Design review of a nanobody against a DUF1508 protein

The target was a DUF1508 domain-containing protein from an unclassified Microbacterium: MNKSDFDEVVRVERLGRWLARSEPSGATANKLCLFERAGTWYTVTTDERAGVIETTRRSYSNQSEALADAVEGLRFLRDVLSPGRGLDGA

Starting nanobody, numbered sequentially: QVQLAESGGGLVQPGGSLRLSCSASGGTRSILVMGWYRQAPGKQRELVASILLAQRDSTNYADSVKGRFTISRDNVEKRVYLEMNNLKPEDTAVYYCNAEAFRGDYWGQGTQVTVSS

Predicted structure:
Amino acid sequence: MNKSDFDEVVRVERLGRWLARSEPSGATANKLCLFERAGTWYTVTTDERAGVIETTRRSYSNQSEALADAVEGLRFLRDVLSPGRGLDGA
Amino acid sequence: QVQLAESGGGLVQPGGSLRLSCSASGGTRSILVMGWYRQAPGKQRELVASILLAQRDSTNYADSVKGRFTISRDNVEKRVYLEMNNLKPEDTAVYYCNAEAFRGDYWGQGTQVTVSS
């Protein structure tokens, strides 16, 4: 998956709410963080308290694999966190 | 709430094999990662293997178990497995199932694995 295709999927499927194009910070809650550092691509997911869920961290040797996998992660977040598809009831 | 139930521990000789199983129940839709941790007496709990459920299946392993242990999941049931091959005395520990979700971190009660001649 190239960047142009990724950007279109994010727009059309309205996945941008769940995407951070940066390393995680104390302000990134319920996001898939997608970023590059020193030629390596990463995904990592944050919880509702903006905590980093380190066991979700994955590295990729190329952008194409990172983008394809990020789309799958963004769809998961949308499906779990969108209104009407909610998490735990009492 | 997510409940985890482990099975498959026991006593085995060096070079032997065991398969651990963990079943998740309750509000399992929000689980992002499942995995296995272990704790030997006098040591800190350490990650053994994890499998990412929220994306394409992707696994991580501790260096000490790479090539010997395999984590997998059952697509039909909310269950993960740890296949442990070529077991060594240093693998002796209590093995805990773990599930990480958006709303919490859940642990099983642990199952003892003992590797001894």
């Amino acid at each position: 998956m190239n960047k142009s295709d990724f950007d279109e999927v994010v727009r059309v499927e309205r996945l941008g709410r769940w995407l951070a194009r940066s390393e995680p910070s104390g302000a990134t809650a319920n996001k898939l963080c997608l970023f590059e550092r020193a030629g390596t691509w990463y995904t990592v997911t944050t919880d509702e308290r903006a905590g980093v869920i380190e066991t979700t961290r994955r590295s990729y040797s190329n952008q194409s694999e990172a983008l394809a996998d990020a789309v799958e992660g963004l769809r998961f977040l949308r499906d779990v966190l969108s209104p009407g598809r909610g998490l735990d009831g009492a | 709430q997510v409940q985890l139930a482990e099975s498959g521990g026991g006593l085995v000789q060096p070079g032997g094999s065991l398969r651990l199983s963990c079943s998740a129940s309750g509000g399992t839709r929000s689980i992002l990662v499942m995995g296995w941790y272990r704790q030997a007496p006098g040591k800190q709990r350490e990650l053994v293997a994890s499998i990412l459920l929220a994306q394409r299946d992707s696994t991580n392993y501790a260096d000490s178990v790479k090539g010997r242990f395999t984590i997998s999941r059952d697509n039909v049931e909310k269950r993960v497995y740890l296949e442990m091959n070529n077991l060594k005395p240093e693998d002796t520990a209590v093995y805990y199932c773990n599930a990480e979700a958006f709303r919490g971190d859940y642990w099983g009660q642990g199952t003892q694995v003992t590797v001894s001649s």

All structures and binding effects described here were computed, not measured.

The first variant changed the binder's Arg56 to Glu in CDR2 and Phe102 to Trp in CDR3, and predicted binding was greatly reduced. No reliable pose emerged. Arg56 had lain against the target's Asp69 and Glu72, where glutamate might be repelled. Phe102 had sat against target Leu77, Val80 and Leu81, where tryptophan might be too large. Either swap could have been responsible.

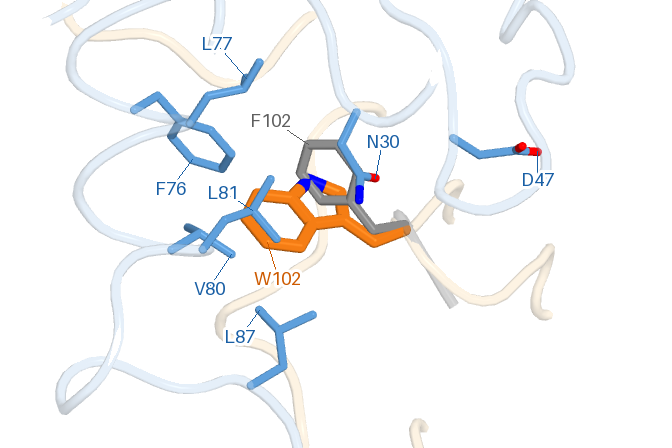
Phe102 to Trp overlaid on the parent pose near target Leu77, Val80 and Leu81, with the old side chain gray, the new one orange and target residues blue. The close-ups each come from a single predicted structure, whose polar contacts are dashed; a bond that most other predictions lack is treated as absent in the text.

Swapping Gly27 to Val in CDR1 and Ala101 to Ser in CDR3 improved predicted binding, and both entered the parent sequence. The new side chains only grazed the target. However, binder Phe102 gained a backbone hydrogen bond with target Glu48 and packing on Phe76, suggesting that the pair helped indirectly by settling CDR3.

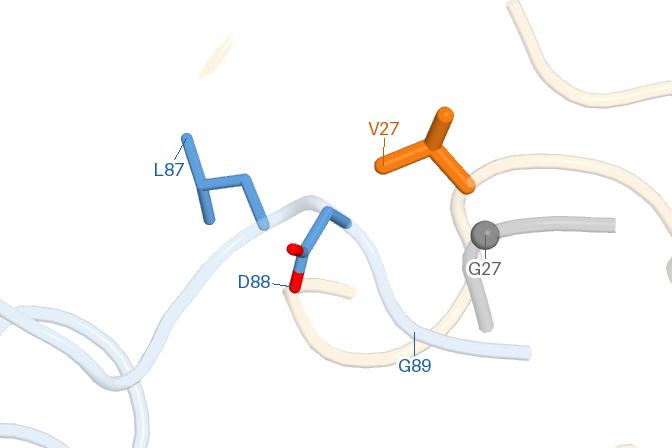
Gly27 to Val beside target Leu87, Asp88 and Gly89.

With Gln55 to Met in CDR2, the nanobody was far less likely to bind, by the model. Glutamine had hydrogen-bonded to the target's Thr43, Tyr60 and Asp69 and rested on Gly73. Methionine lost those bonds and touched Glu72 instead of Gly73, while binder Arg56 let go of Asp69. The cost probably reflected this wider disturbance of the loop.

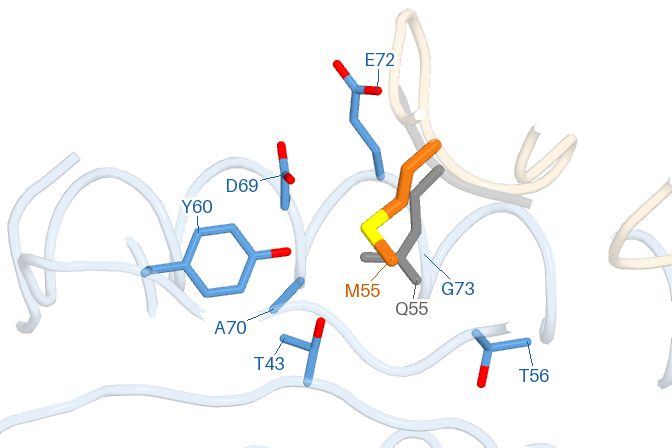
Gln55 to Met among target Thr43, Tyr60, Asp69, Glu72 and Gly73.

Shortening Glu100 to Asp in CDR3 improved predicted binding and was carried forward. Aspartate gave up packing on target Thr55 but still hydrogen-bonded to it and touched Ile53. Binder Leu32 gained contact with target Ile53 and Thr56, so the shorter side chain may have let CDR1 sit closer.

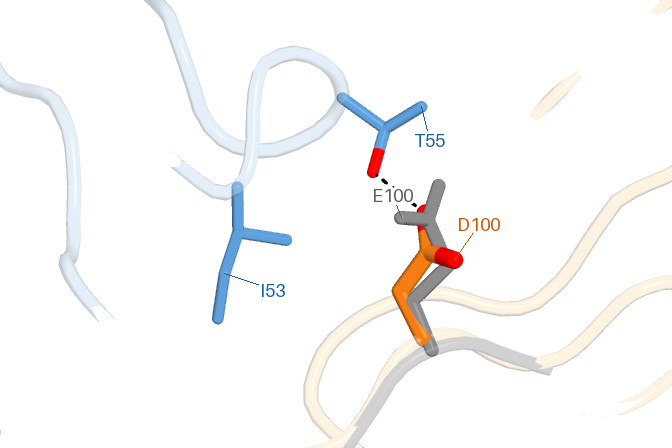
Glu100 to Asp next to target Ile53 and Thr55.

Ala54 to Phe in CDR2 reduced predicted binding. Alanine had rested on target Phe76, and the ring reached Thr56 and Gly73 as well. But the neighboring binder Gln55 lost its bonds to target Thr43 and Tyr60, gaining one to the Asp69 backbone. The extra bulk seemed to push it out of place.

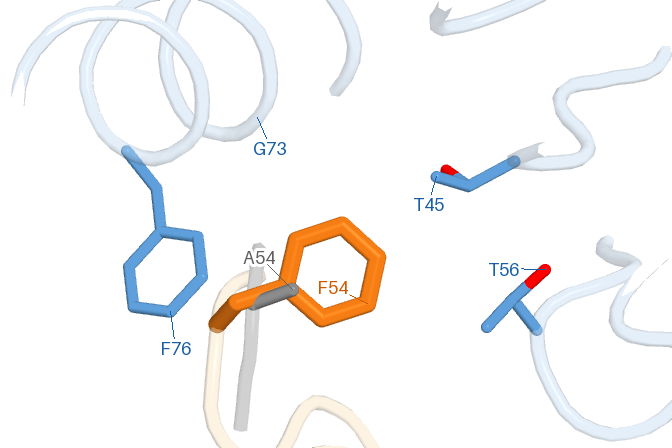
Ala54 to Phe with target Thr56, Gly73 and Phe76.

Changing Arg56 to Leu sharply reduced predicted binding. The complex could not be modeled with confidence. Arginine had bonded through its backbone to target Asp69 and lain against Asp69 and Glu72. Leucine offers the same backbone, so the likely problem was a hydrocarbon side chain facing this acidic stretch of helix.

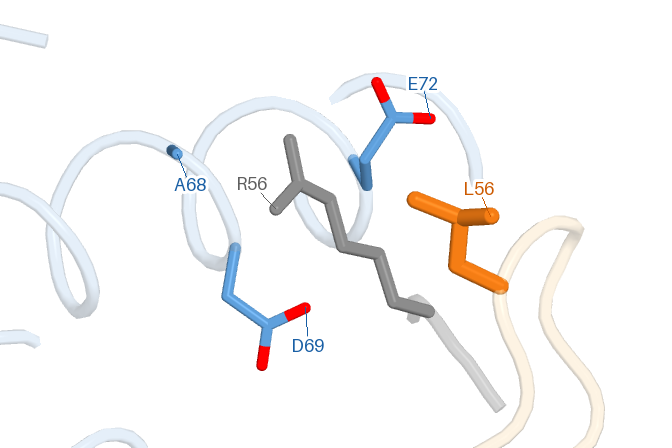
Arg56 to Leu overlaid on the parent pose near target Ala68, Asp69 and Glu72.

After Arg103 to Gln in CDR3, predicted binding was essentially unchanged, and the parent sequence stayed. Glutamine still lay against target Glu48 but lost arginine's salt bridge to it and the contact with Leu87. That charge pair apparently contributed little.

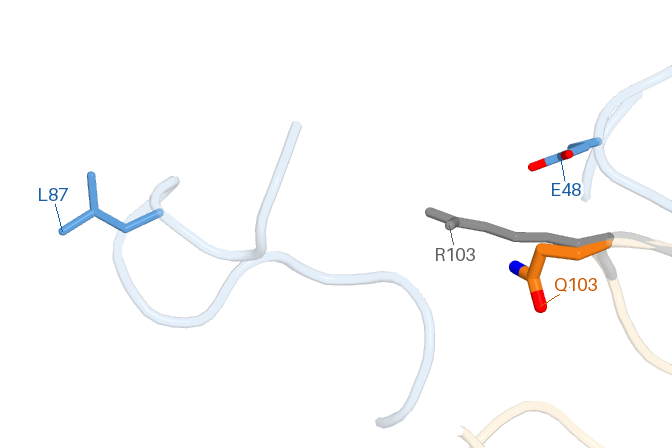
Arg103 to Gln beside target Glu48 and Leu87.

A variant combining Phe102 to Leu with Arg103 to Tyr was more likely to bind, by the model, and became the parent sequence. Leucine dropped the contacts with target Thr45 and Phe76 but kept Leu77, Val80, Leu81 and the backbone bond with Glu48. Tyrosine lay against Glu48 without a salt bridge. A smaller aliphatic group appeared sufficient for the hydrophobic patch, though the contacts did not explain the gain or show which swap supplied it.

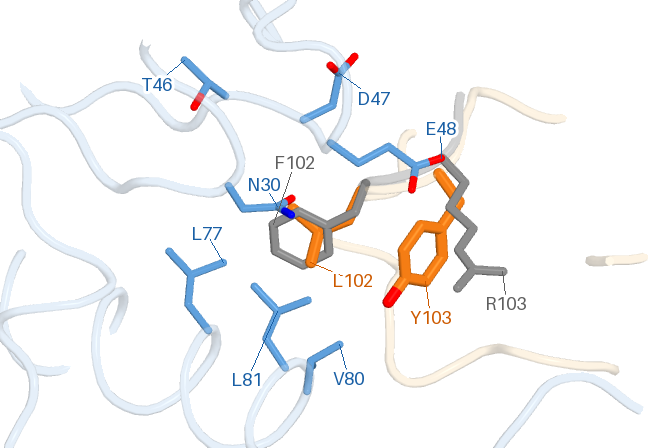
Phe102 to Leu and Arg103 to Tyr with target Glu48, Leu77, Val80 and Leu81.

Pairing Ala54 to Thr with Arg56 to Tyr reduced predicted binding. Threonine kept alanine's contact with target Phe76. Tyrosine touched target Glu72 instead of Asp69, and both it and binder Gln55 lacked the parent's hydrogen bonds to Asp69. A looser hold on that aspartate was a plausible cause.

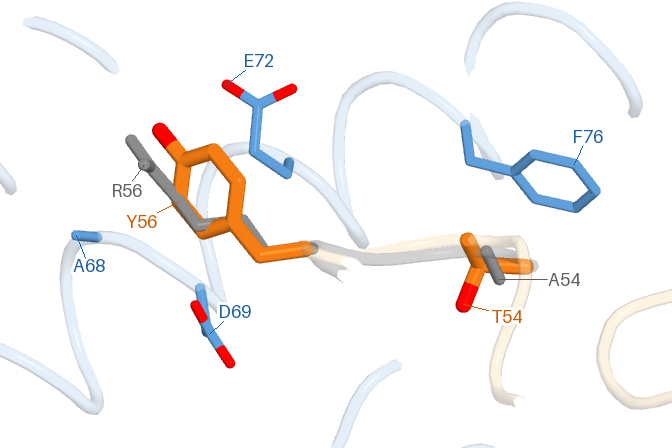
Ala54 to Thr and Arg56 to Tyr near target Asp69, Glu72 and Phe76.

Arg29 to Pro in CDR1, together with Leu52 to Lys in CDR2, left the nanobody much less likely to bind, by the model. It adopted a different pose. Where Arg29 had only brushed the target, proline occupied the Leu77, Val80 and Leu81 patch previously covered by CDR3. Lysine found no stable partner to replace leucine's contacts with target Thr56 and Arg58, perhaps because that arginine repelled it.

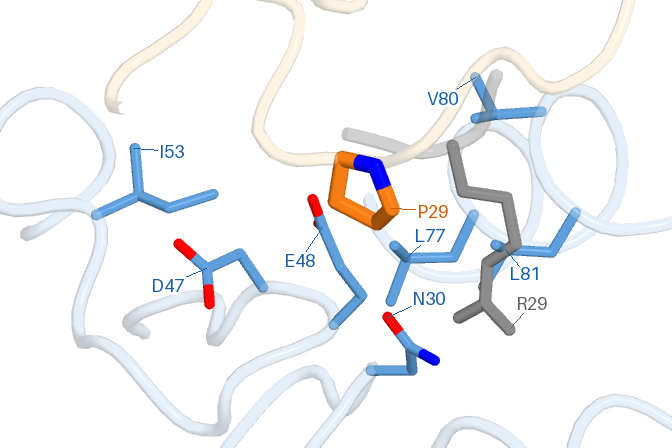
Arg29 to Pro near target Asp47, Leu77, Val80 and Leu81, with the parent binder overlaid on the new pose.

When Leu32 to Gly in CDR1 accompanied Arg56 to Lys, predicted binding was greatly reduced. The pose was uncertain. Glycine removed a side chain that had spanned the target's Thr45, Thr56 and Phe76, which could have left a gap. Lysine preserved the charge near target Asp69, but was not tested alone and may also have hurt.

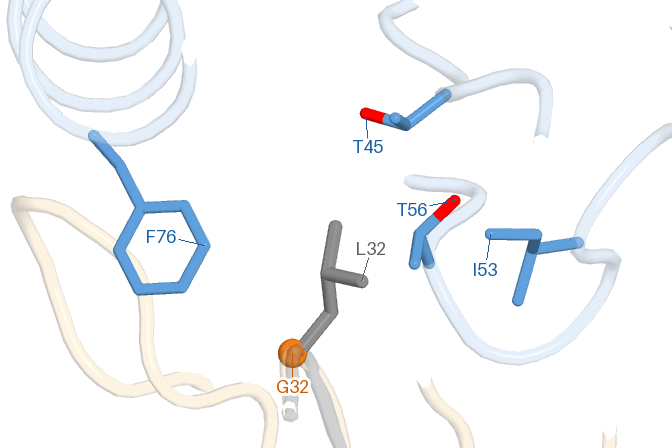
Leu32 to Gly overlaid on the parent pose near target Thr45, Thr56 and Phe76.

Ser58 to Phe in CDR2 plus Leu102 to Gln strongly reduced predicted binding. No dependable complex was found. Phenylalanine could not reproduce serine's side-chain hydrogen bond to target Arg58, and glutamine put a polar amide where leucine had met target Leu77, Val80 and Leu81. Either mismatch might have accounted for the loss.

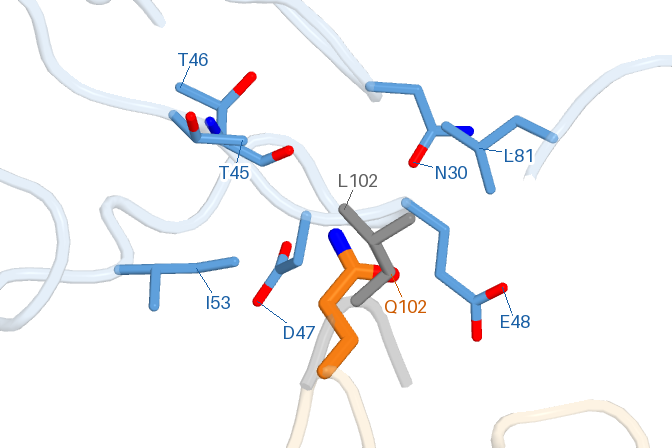
Leu102 to Gln with target Asn30, Thr45, Glu48 and Leu81.

Tyr103 to Leu left predicted binding about the same and was not kept. Packing on target Glu48 gave way to a backbone hydrogen bond to Arg49, and binder Leu32 lost touch with target Phe76. Like the earlier glutamine at 103, this suggested a tolerant position.

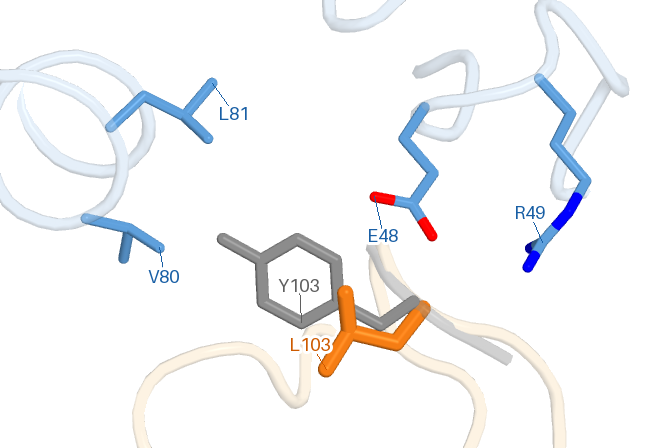
Tyr103 to Leu beside target Glu48 and Arg49.

The variant with Leu32 to Arg and Leu102 to Lys was far less likely to bind, by the model. It could not be placed reliably. Between them, the leucines had covered the target's Phe76, Leu77, Val80 and Leu81, and burying charges against that nonpolar surface would probably be costly.

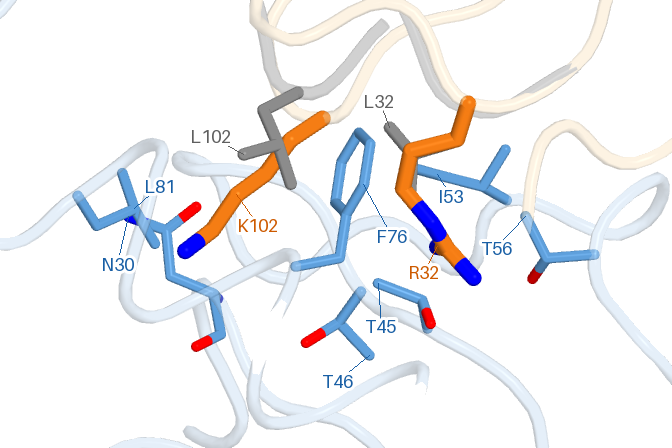
Leu32 to Arg and Leu102 to Lys overlaid on the parent pose near target Thr45, Phe76 and Leu81.

Swapping Leu52 to Tyr along with Leu102 to Met greatly reduced predicted binding. Tyrosine kept the contacts with target Thr56 and Arg58, but binder Ser58 lost its backbone bond and packing with that arginine, possibly crowded by the ring. Methionine stayed on target Leu77 but left Val80 and Leu81 for Asn30 and Thr45. The two effects could not be separated.

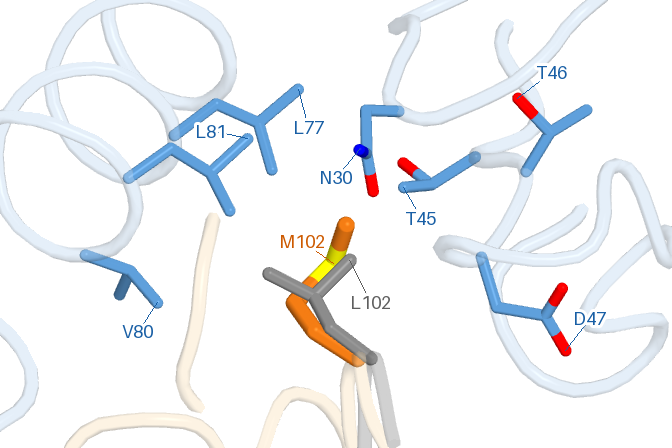
Leu102 to Met among target Asn30, Thr45, Leu77, Val80 and Leu81.

Gln55 to Leu brought a large reduction in predicted binding. Like methionine, leucine lost the hydrogen bonds to the target's Thr43, Tyr60 and Asp69 and shifted from Gly73 to Glu72. Binder Arg56 again came away from target Asp69, which pointed to the same loop disturbance.

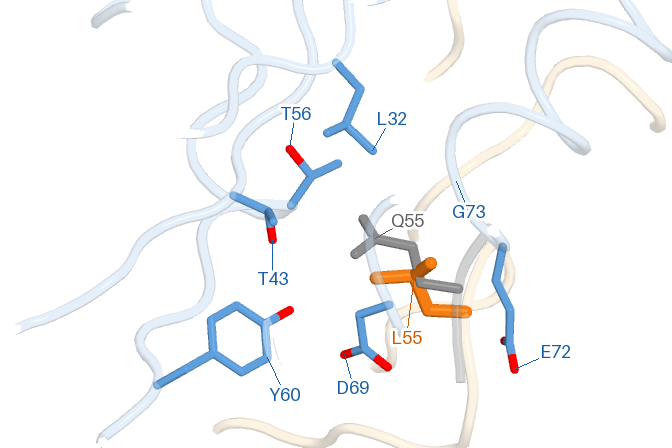
Gln55 to Leu with target Thr43, Tyr60, Asp69, Glu72 and Gly73.

With Asp100 to Asn, predicted binding was roughly unchanged, and aspartate was retained. Asparagine kept the contact with target Ile53 and the hydrogen bond to Thr55, adding some packing on the latter. Length and hydrogen bonding seemed to matter more here than charge.

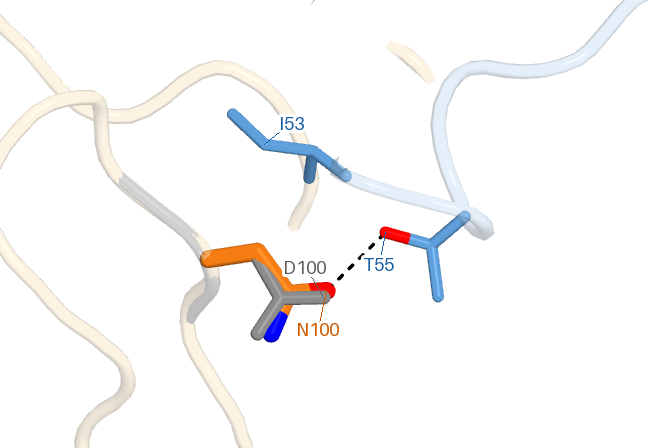
Asp100 to Asn next to target Ile53 and Thr55.

Combining Gln55 to Ile with Tyr103 to Asn left predicted binding about level, and neither swap was adopted. Asparagine only skimmed target Glu48. Isoleucine lost glutamine's hydrogen bonds but, unlike methionine and leucine, stayed on target Gly73. Binder Arg56 traded its backbone bond to target Asp69 for a salt bridge with it and a backbone bond to Glu72. Glutamine's bonds thus appeared replaceable when the loop held the helix another way, although the swap at 103 may have contributed.

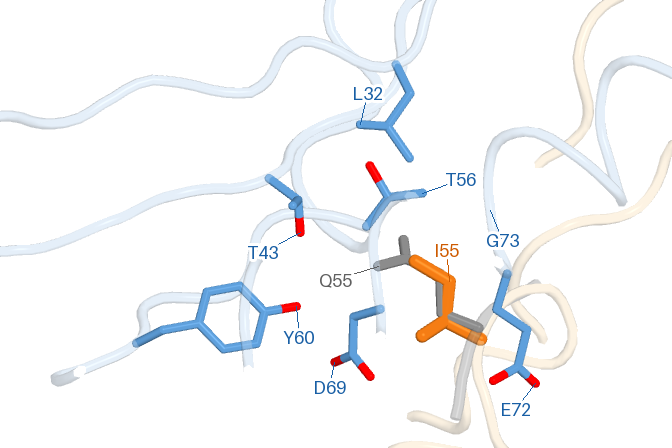
Gln55 to Ile among target Thr43, Tyr60, Asp69, Glu72 and Gly73.

Leu52 to Ser with Ala54 to Arg made the nanobody less likely to bind, by the model. Arginine kept the contact with target Phe76 and added a salt bridge to Asp69. Serine, however, lost target Thr56 and scarcely reached Arg58, while binder Gln55 lost its bonds to target Thr43 and Tyr60, as it had beside Phe54. These losses presumably outweighed the new charge pair.

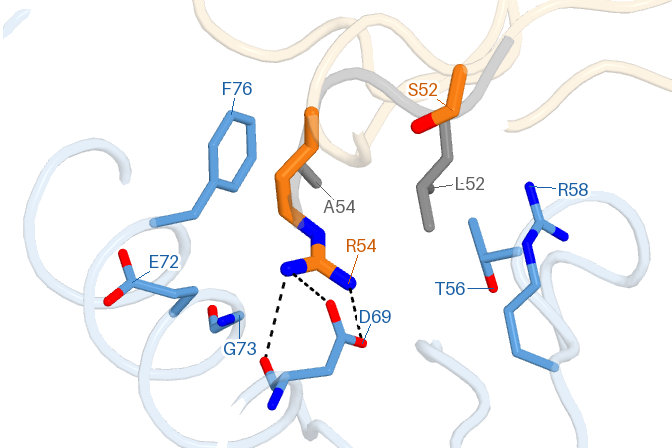
Leu52 to Ser and Ala54 to Arg near target Thr56, Arg58, Asp69 and Phe76.

The best design carried Gly27 to Val, Glu100 to Asp, Ala101 to Ser, Phe102 to Leu and Arg103 to Tyr. Its predicted binding was greatly improved over the start, and its interface was modeled with confidence.

Final sequence: QVQLAESGGGLVQPGGSLRLSCSASGVTRSILVMGWYRQAPGKQRELVASILLAQRDSTNYADSVKGRFTISRDNVEKRVYLEMNNLKPEDTAVYYCNADSLYGDYWGQGTQVTVSS

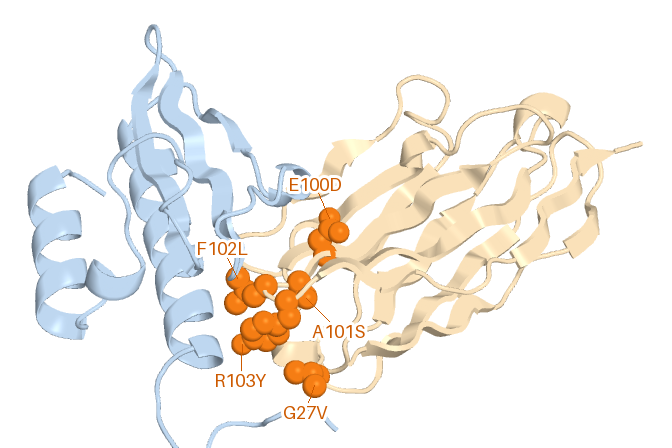
The final complex, with the target pale blue, the binder pale orange and side chains that differ from the start as orange spheres.

Overall, the predictions favored nonpolar cover for the target's helical patch, with binder Leu32 on Phe76 and binder Leu102 on Leu77, Val80 and Leu81, backed by a main-chain bond to target Glu48. Binder position 100 suited a short hydrogen-bonding side chain, Asp or Asn, facing target Thr55, while 103 accepted varied chemistry. Binder Val27 and Ser101 were supported only as a pair.

In CDR2, the predictions favored Leu52 and Ser58 against target Arg58, a small residue at 54, and Arg56 beside the target's acidic Asp69. Binder Gln55 was the best-supported partner for target Thr43, Tyr60 and Asp69, with isoleucine a possible alternative. The clearest choices to avoid were Phe at 54, Met or Leu at 55, and Leu at 56. Paired swaps argued, less directly, against an acid at 56, glycine or a charge at 32, polar side chains at 102, bulk at 58, and replacing Leu52.